Our target is 18S rRNA (pseudouridine-N1)-methyltransferase, an enzyme that modifies ribosomal RNA. The site spans a helix, strands and loops, and mixes hydrophobic side chains with positively charged ones.

Here is the target sequence: MSEEYDTVAPPGAKRMKTDEFIEQKRVLYVVLEGCSLESAKIGKDYVILCSDKHANFLRKNKKDPAEYRPDILHQCLLNLLDSPLNRAGQLQVFFRTNKSVLVQVSPQCRIPRTFDRFCGLMVQLLHKLVVRAADSSQKLLTVIKNPVSNYLPVGSRKLLMSFNTEELILPNKLISPEDEAPLVVAIGGIARGKNDLNRKLVSARAVTINTSNAVPQ

We began with this 69-residue minibinder: DDARADVIAADVRRAIEAGNDDLALRLLDIFQAYEEMAGGPDGDALFRLYESGAPPDEILDWVARRRRR

Backbone model:
Amino acid sequence: MSEEYDTVAPPGAKRMKTDEFIEQKRVLYVVLEGCSLESAKIGKDYVILCSDKHANFLRKNKKDPAEYRPDILHQCLLNLLDSPLNRAGQLQVFFRTNKSVLVQVSPQCRIPRTFDRFCGLMVQLLHKLVVRAADSSQKLLTVIKNPVSNYLPVGSRKLLMSFNTEELILPNKLISPEDEAPLVVAIGGIARGKNDLNRKLVSARAVTINTSNAVPQ
Amino acid sequence: DDARADVIAADVRRAIEAGNDDLALRLLDIFQAYEEMAGGPDGDALFRLYESGAPPDEILDWVARRRRR
């Protein structure tokens, strides 16, 4: 006989403990800041402005083409969502554009492999504010309200990274086996130039998979 | 339903682009409420209220009352 129901453990207590731990699957949150993602109508079509395709349009409108690198965001998203941590459901990605559009990226989102298809998807996102899976109502990409801190776990460790730093972050410094708190990595300066971020993110992916506390089954 | 959602989404996008954070927040809430109610009489009623030019706060008060039913 269960002692704790007068002195026995009631079923509600067990269920409450289980419910609380089900929601603690995320171990890494990535916030891509300063992303270049801006649509414009050129001719009869909406496009995502990019430095090599739309340089004449950008200069005519007194904009610096070097600041228009949505291909960097594209590669970052491919690398993050292809990661084993993401496939395990332990990664949550956000990105925020230079126009302050904040986007939550579902772990189940499949980022188009080609840049042209990515741009088409981004035009859809910016116009409809949500992209859903075709065979379900699951949100894959969602424009959400600032600030991003409302969507981050309380007590998380926060790291700021920049494209302009030459300091390499060793993989074991991103996720510690002894640290149960989720890690938030904010990455700024996404809008400009080719850089080493994709290689740094690839290295971080490898360490995250090997040291994730959410996987110590 | 898509066309109606597109009208609201375009207004949210324009408010964000204009830097009108207060309006963008309210319109995003209205958009999300419409997405929840779309395809039924509440979605129809919400959009008619939106289309009539009612202030965003009035629309959100209406939404809150409907959610309590």

The binder's helix 1 lay against target residues V101 and H127 to L129, while helix 2 reached L129, R132, I144 and K145. Every structure and outcome here is a model's prediction, untested by experiment.

## Design 1

Replacing binder residues with F31A and E35F gave a loss in predicted affinity. On helix 2, F31 had rested against target L129, and E35 had formed a salt bridge with target R132. The variant could not be placed reliably, so either replacement may have been responsible. The start remained our working design.

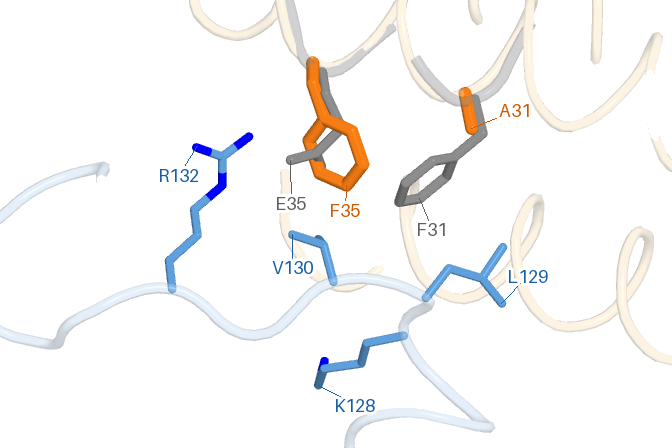
F31A and E35F are overlaid on the earlier pose near target L129 and R132, with old side chains gray, new ones orange and target residues blue. These views use one predicted model apiece and draw its polar contacts as dashes; a bond that most other predictions lack is treated as absent in the text.

## Design 2

Consider L25N with R66L: predicted affinity rose greatly. On helix 2, N25 kept leucine's contact with target K145 and added a hydrogen bond to the N146 backbone. Binder R13 also gained one to the target's H127 backbone, though A9 left K128. Position 66, on helix 4, made no lasting contact, so the asparagine seemed the likelier contributor, but it was not isolated. Both replacements went forward.

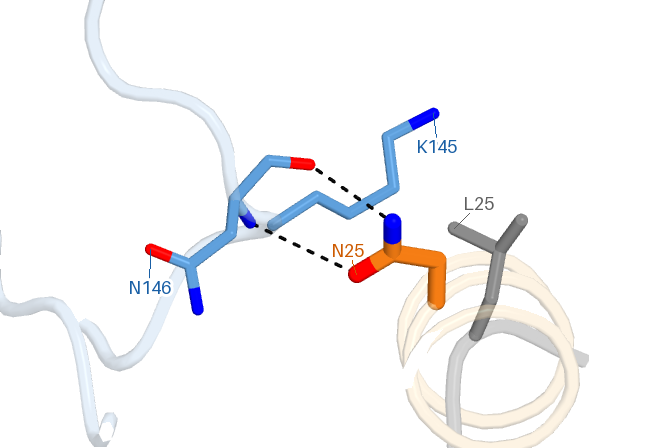
L25N is shown beside target K145 and N146.

## Design 3

So here's what happened with N25E, D29L and F31Y: modelled binding was far worse. The hydrogen bond to target N146 and the salt bridge to K145 disappeared. Y31 bonded to the target's K128 backbone, but the binder shifted and R13 lost its hydrogen bond. Those losses probably outweighed the gain.

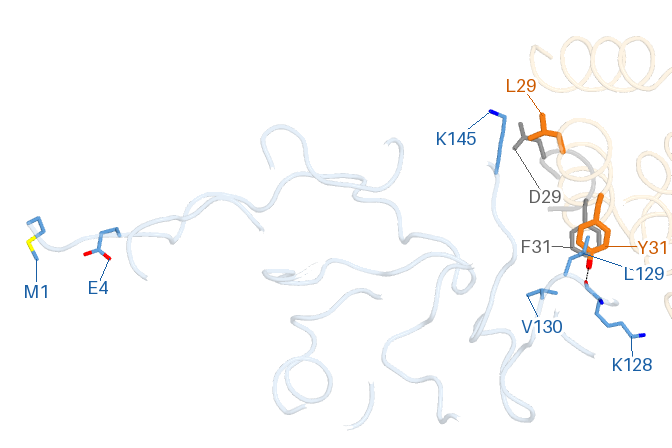
F31Y and D29L appear with target K128, L129, V130 and K145.

## Design 4

R13A, L28Q and D29S brought a large loss in predicted affinity. R13 had engaged target H127, L28 had covered V143 to K145, and D29 had paired with K145. No dependable pose emerged, perhaps because polar and hydrophobic anchors went together.

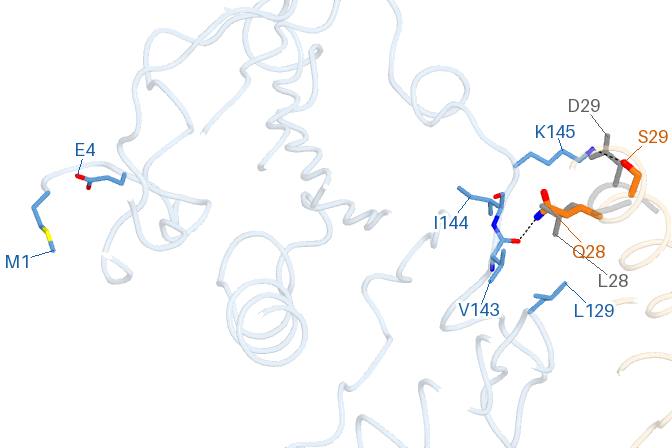
L28Q and D29S are shown with target V143, I144 and K145.

## Design 5

Take D6Y: relative to the working design, predicted affinity fell. On helix 1, aspartate had formed a salt bridge with target K128, whereas tyrosine leaned on H127. A neutral ring was apparently a poor exchange for the charge pair.

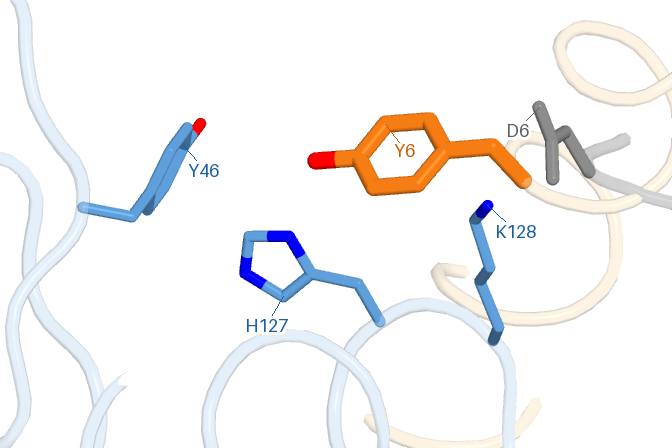
D6Y appears near target H127 and K128.

## Design 6

As for A9M with L28E, the model had it binding far worse. A9 had sat against target L129, and L28 against V143 to K145. The variant's position was uncertain, but methionine may have crowded the interface, and burying glutamate against hydrophobic residues is usually costly.

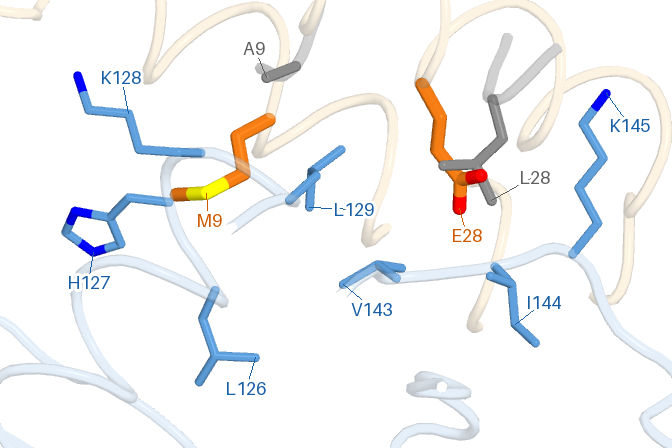
L28E and A9M are shown with target L129 and V143 to K145.

## Design 7

I16K, D29V and E36H produced a steep drop in computed affinity. K16 traded hydrophobic contact with target V101 for a hydrogen bond to the S100 backbone. V29 only grazed target K145, without the salt bridge, and binder R13 lost its hydrogen bond. Position 36 made no stable contact, leaving the other replacements as likelier causes.

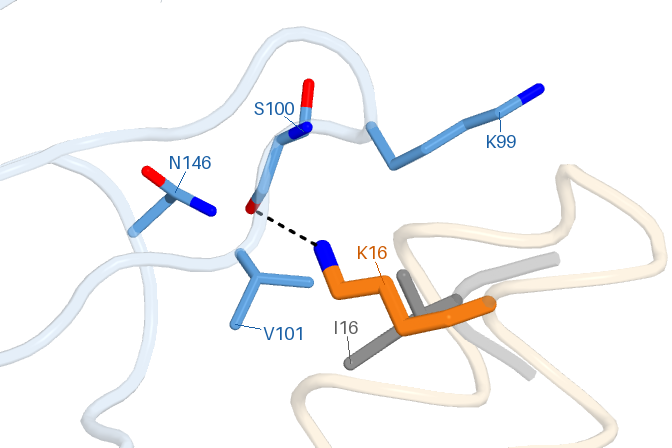
I16K appears beside target K99, S100 and V101.

## Design 8

Consider R67F: predicted affinity was essentially unchanged. Neither side chain on helix 4 held onto the target, which may explain the indifference. Binder L28 lost touch with target I144 at no evident cost. Design 2 remained the working design.

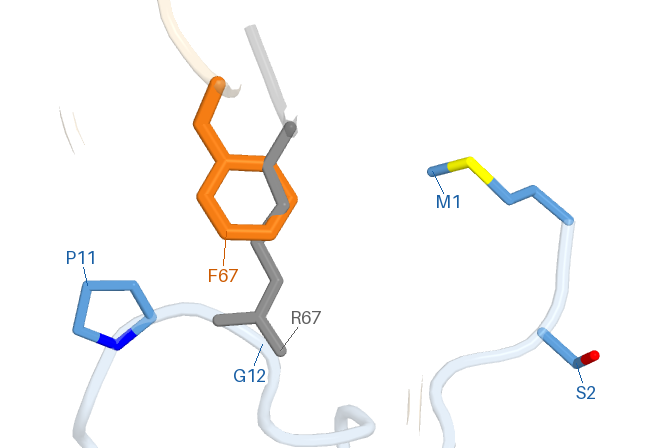
R67F is shown with target M1, S2, P11 and G12.

## Design 9

Here's how D1S, D29E and V63I fared: the design was predicted to bind better. The longer E29 kept the salt bridge to target K145 without lying against it, and binder Q32 gained a hydrogen bond to the V143 backbone. Positions 1 and 63 had no persistent contacts. The new bond may have helped, though no single replacement could be credited. All three joined the working design.

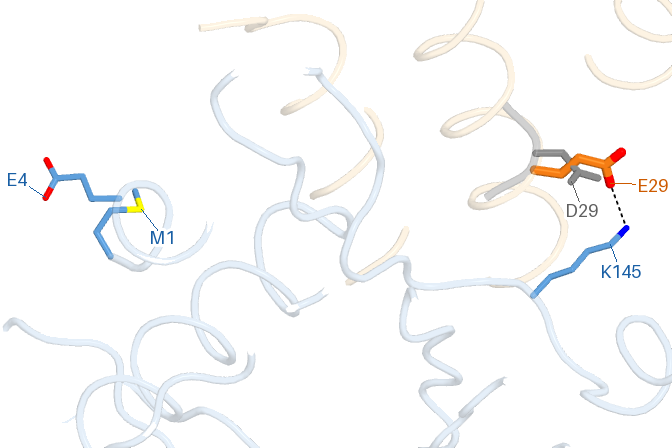
D29E appears with target M1, E4 and K145.

## Design 10

N25D with G53N led to a loss in predicted affinity. D25 still touched target K145, but its bond to the N146 backbone vanished, as did R13's to H127. Loop position 53 stayed out of steady contact. Aspartate lacks asparagine's hydrogen-bond donor, which may have mattered here.

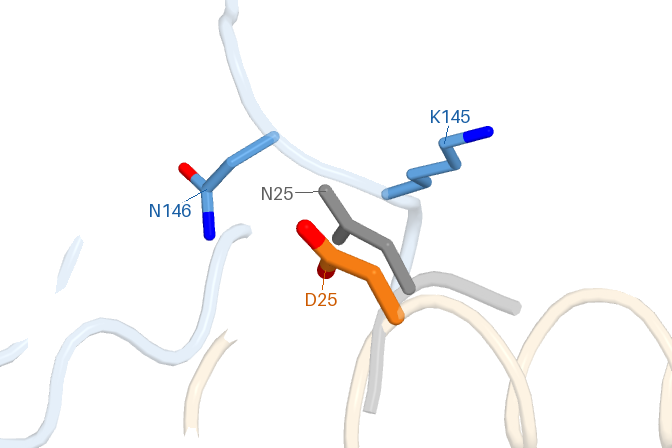
N25D is shown beside target K145 and N146.

## Design 11

Now take A5V, L28F and M37F: computed affinity fell sharply. Of the original residues, only L28 had consistently touched the target, along V143 to K145. Phenylalanine might have been too bulky there, but without a reliable pose that remained a guess.

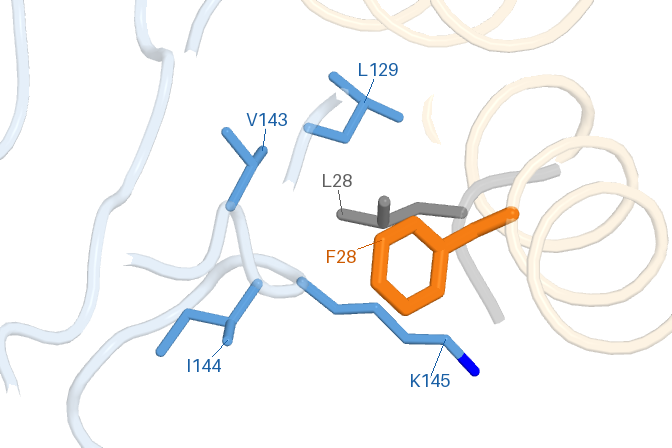
L28F appears with target L129 and V143 to K145.

## Design 12

With V12I, D21S and F31I, the story was far worse modelled binding. I12 still met target L129, and S21 gave up only a glancing touch on S100. I31, however, lost the ring's contacts with target L129 and V130, suggesting that it lacked the reach. Binder Q32 also lost its backbone bond, and L28 left I144.

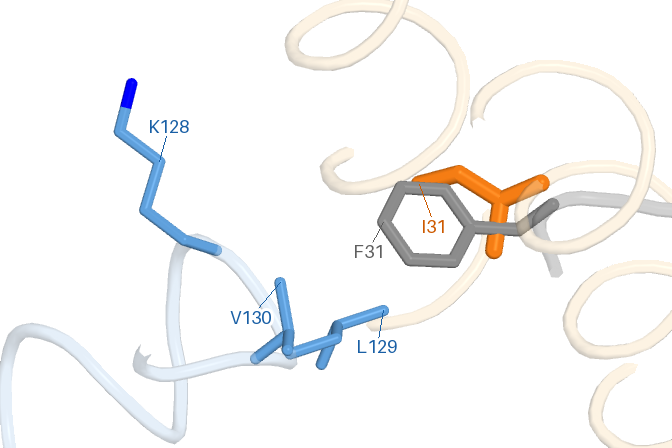
F31I is shown near target K128, L129 and V130.

## Design 13

D6K, E29Q and E35D gave a large loss in predicted affinity. Reversing the charge at position 6 broke the salt bridge to target K128, and neutral Q29 merely rested on K145. The shorter D35 still paired with target R132, so the missing charge pairs seemed the likelier explanation.

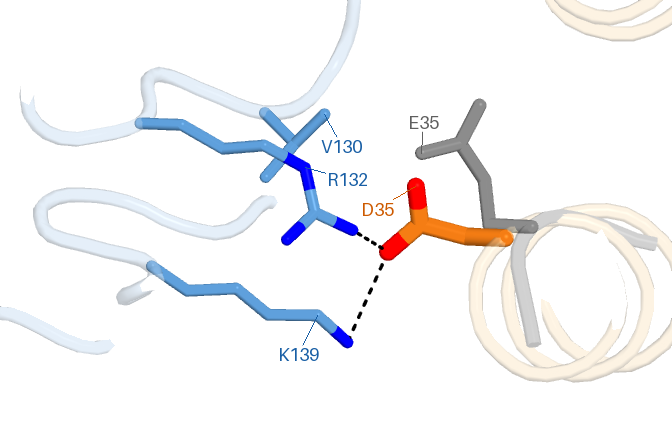
E35D appears with target V130, R132 and K139.

## Design 14

Consider N25H: against the working design, predicted affinity was much lower. Histidine only brushed target K145 and N146, losing the backbone bond. Binder R13's hydrogen bond and F31's contact with V130 went too, despite new contacts from S1 and D6 to target K128. The ring probably fitted poorly where the small amide had sat.

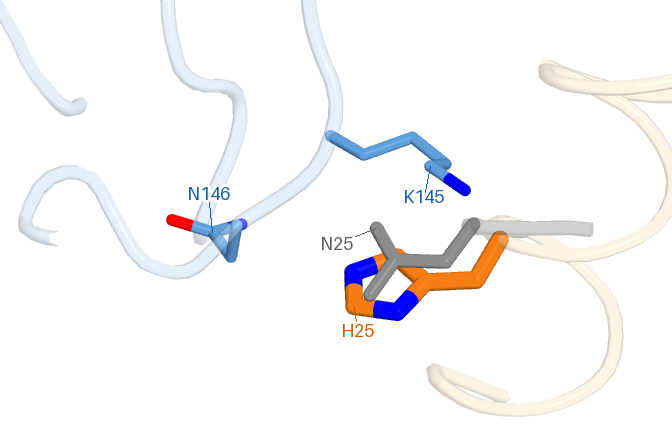
N25H is shown beside target K145 and N146.

## Design 15

Here's what happened with Q32H: it was predicted to bind better. On helix 2, histidine kept glutamine's hydrogen bond to the target's V143 backbone, while binder L28 slipped away from I144. The contacts did not explain the gain. The replacement was kept.

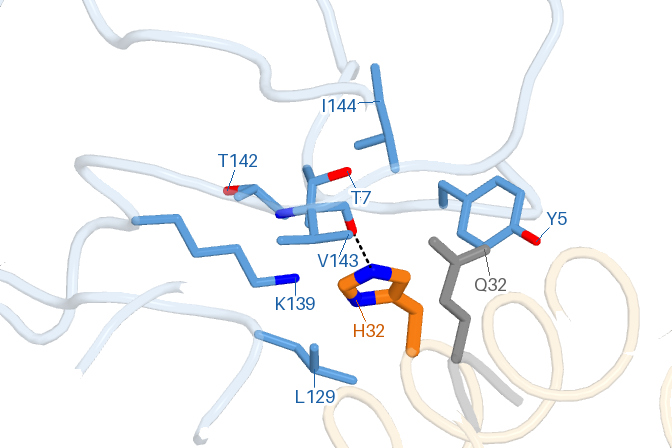
Q32H appears with target T142, V143 and I144.

## Putting it together

Design 15 was the best overall, with far stronger predicted binding than the start and a confidently modelled interface. It carried D1S, L25N, D29E, Q32H, V63I and R66L.

Here is its sequence: SDARADVIAADVRRAIEAGNDDLANRLLEIFHAYEEMAGGPDGDALFRLYESGAPPDEILDWIARLRRR

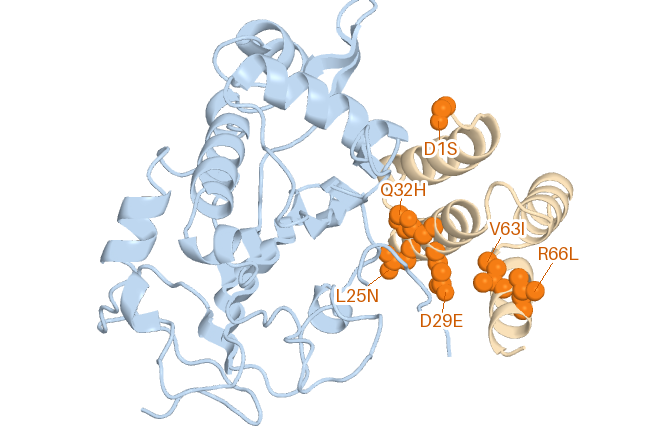
The whole final complex shows the target in pale blue and the binder in pale orange, with side chains changed from the start as orange spheres.

So what did this target want? The predictions favored a hydrophobic core of contacts: binder A9, V12 and F31 against target L129, I16 against V101, and L28 against V143 and K145. Around it, they favored acidic side chains at 6, 29 and 35, facing target K128, K145 and R132. They also favored hydrogen bonds to the target's backbone, from R13 to H127, N25 to N146 and H32 to V143.

Single replacements supported aspartate over tyrosine at 6, asparagine over histidine at 25, and histidine over glutamine at 32. More tentatively, since the replacements came in groups, the predictions argued against acids at 25, removing the charge at 29, shrinking F31, and making L28 polar, charged or bulkier.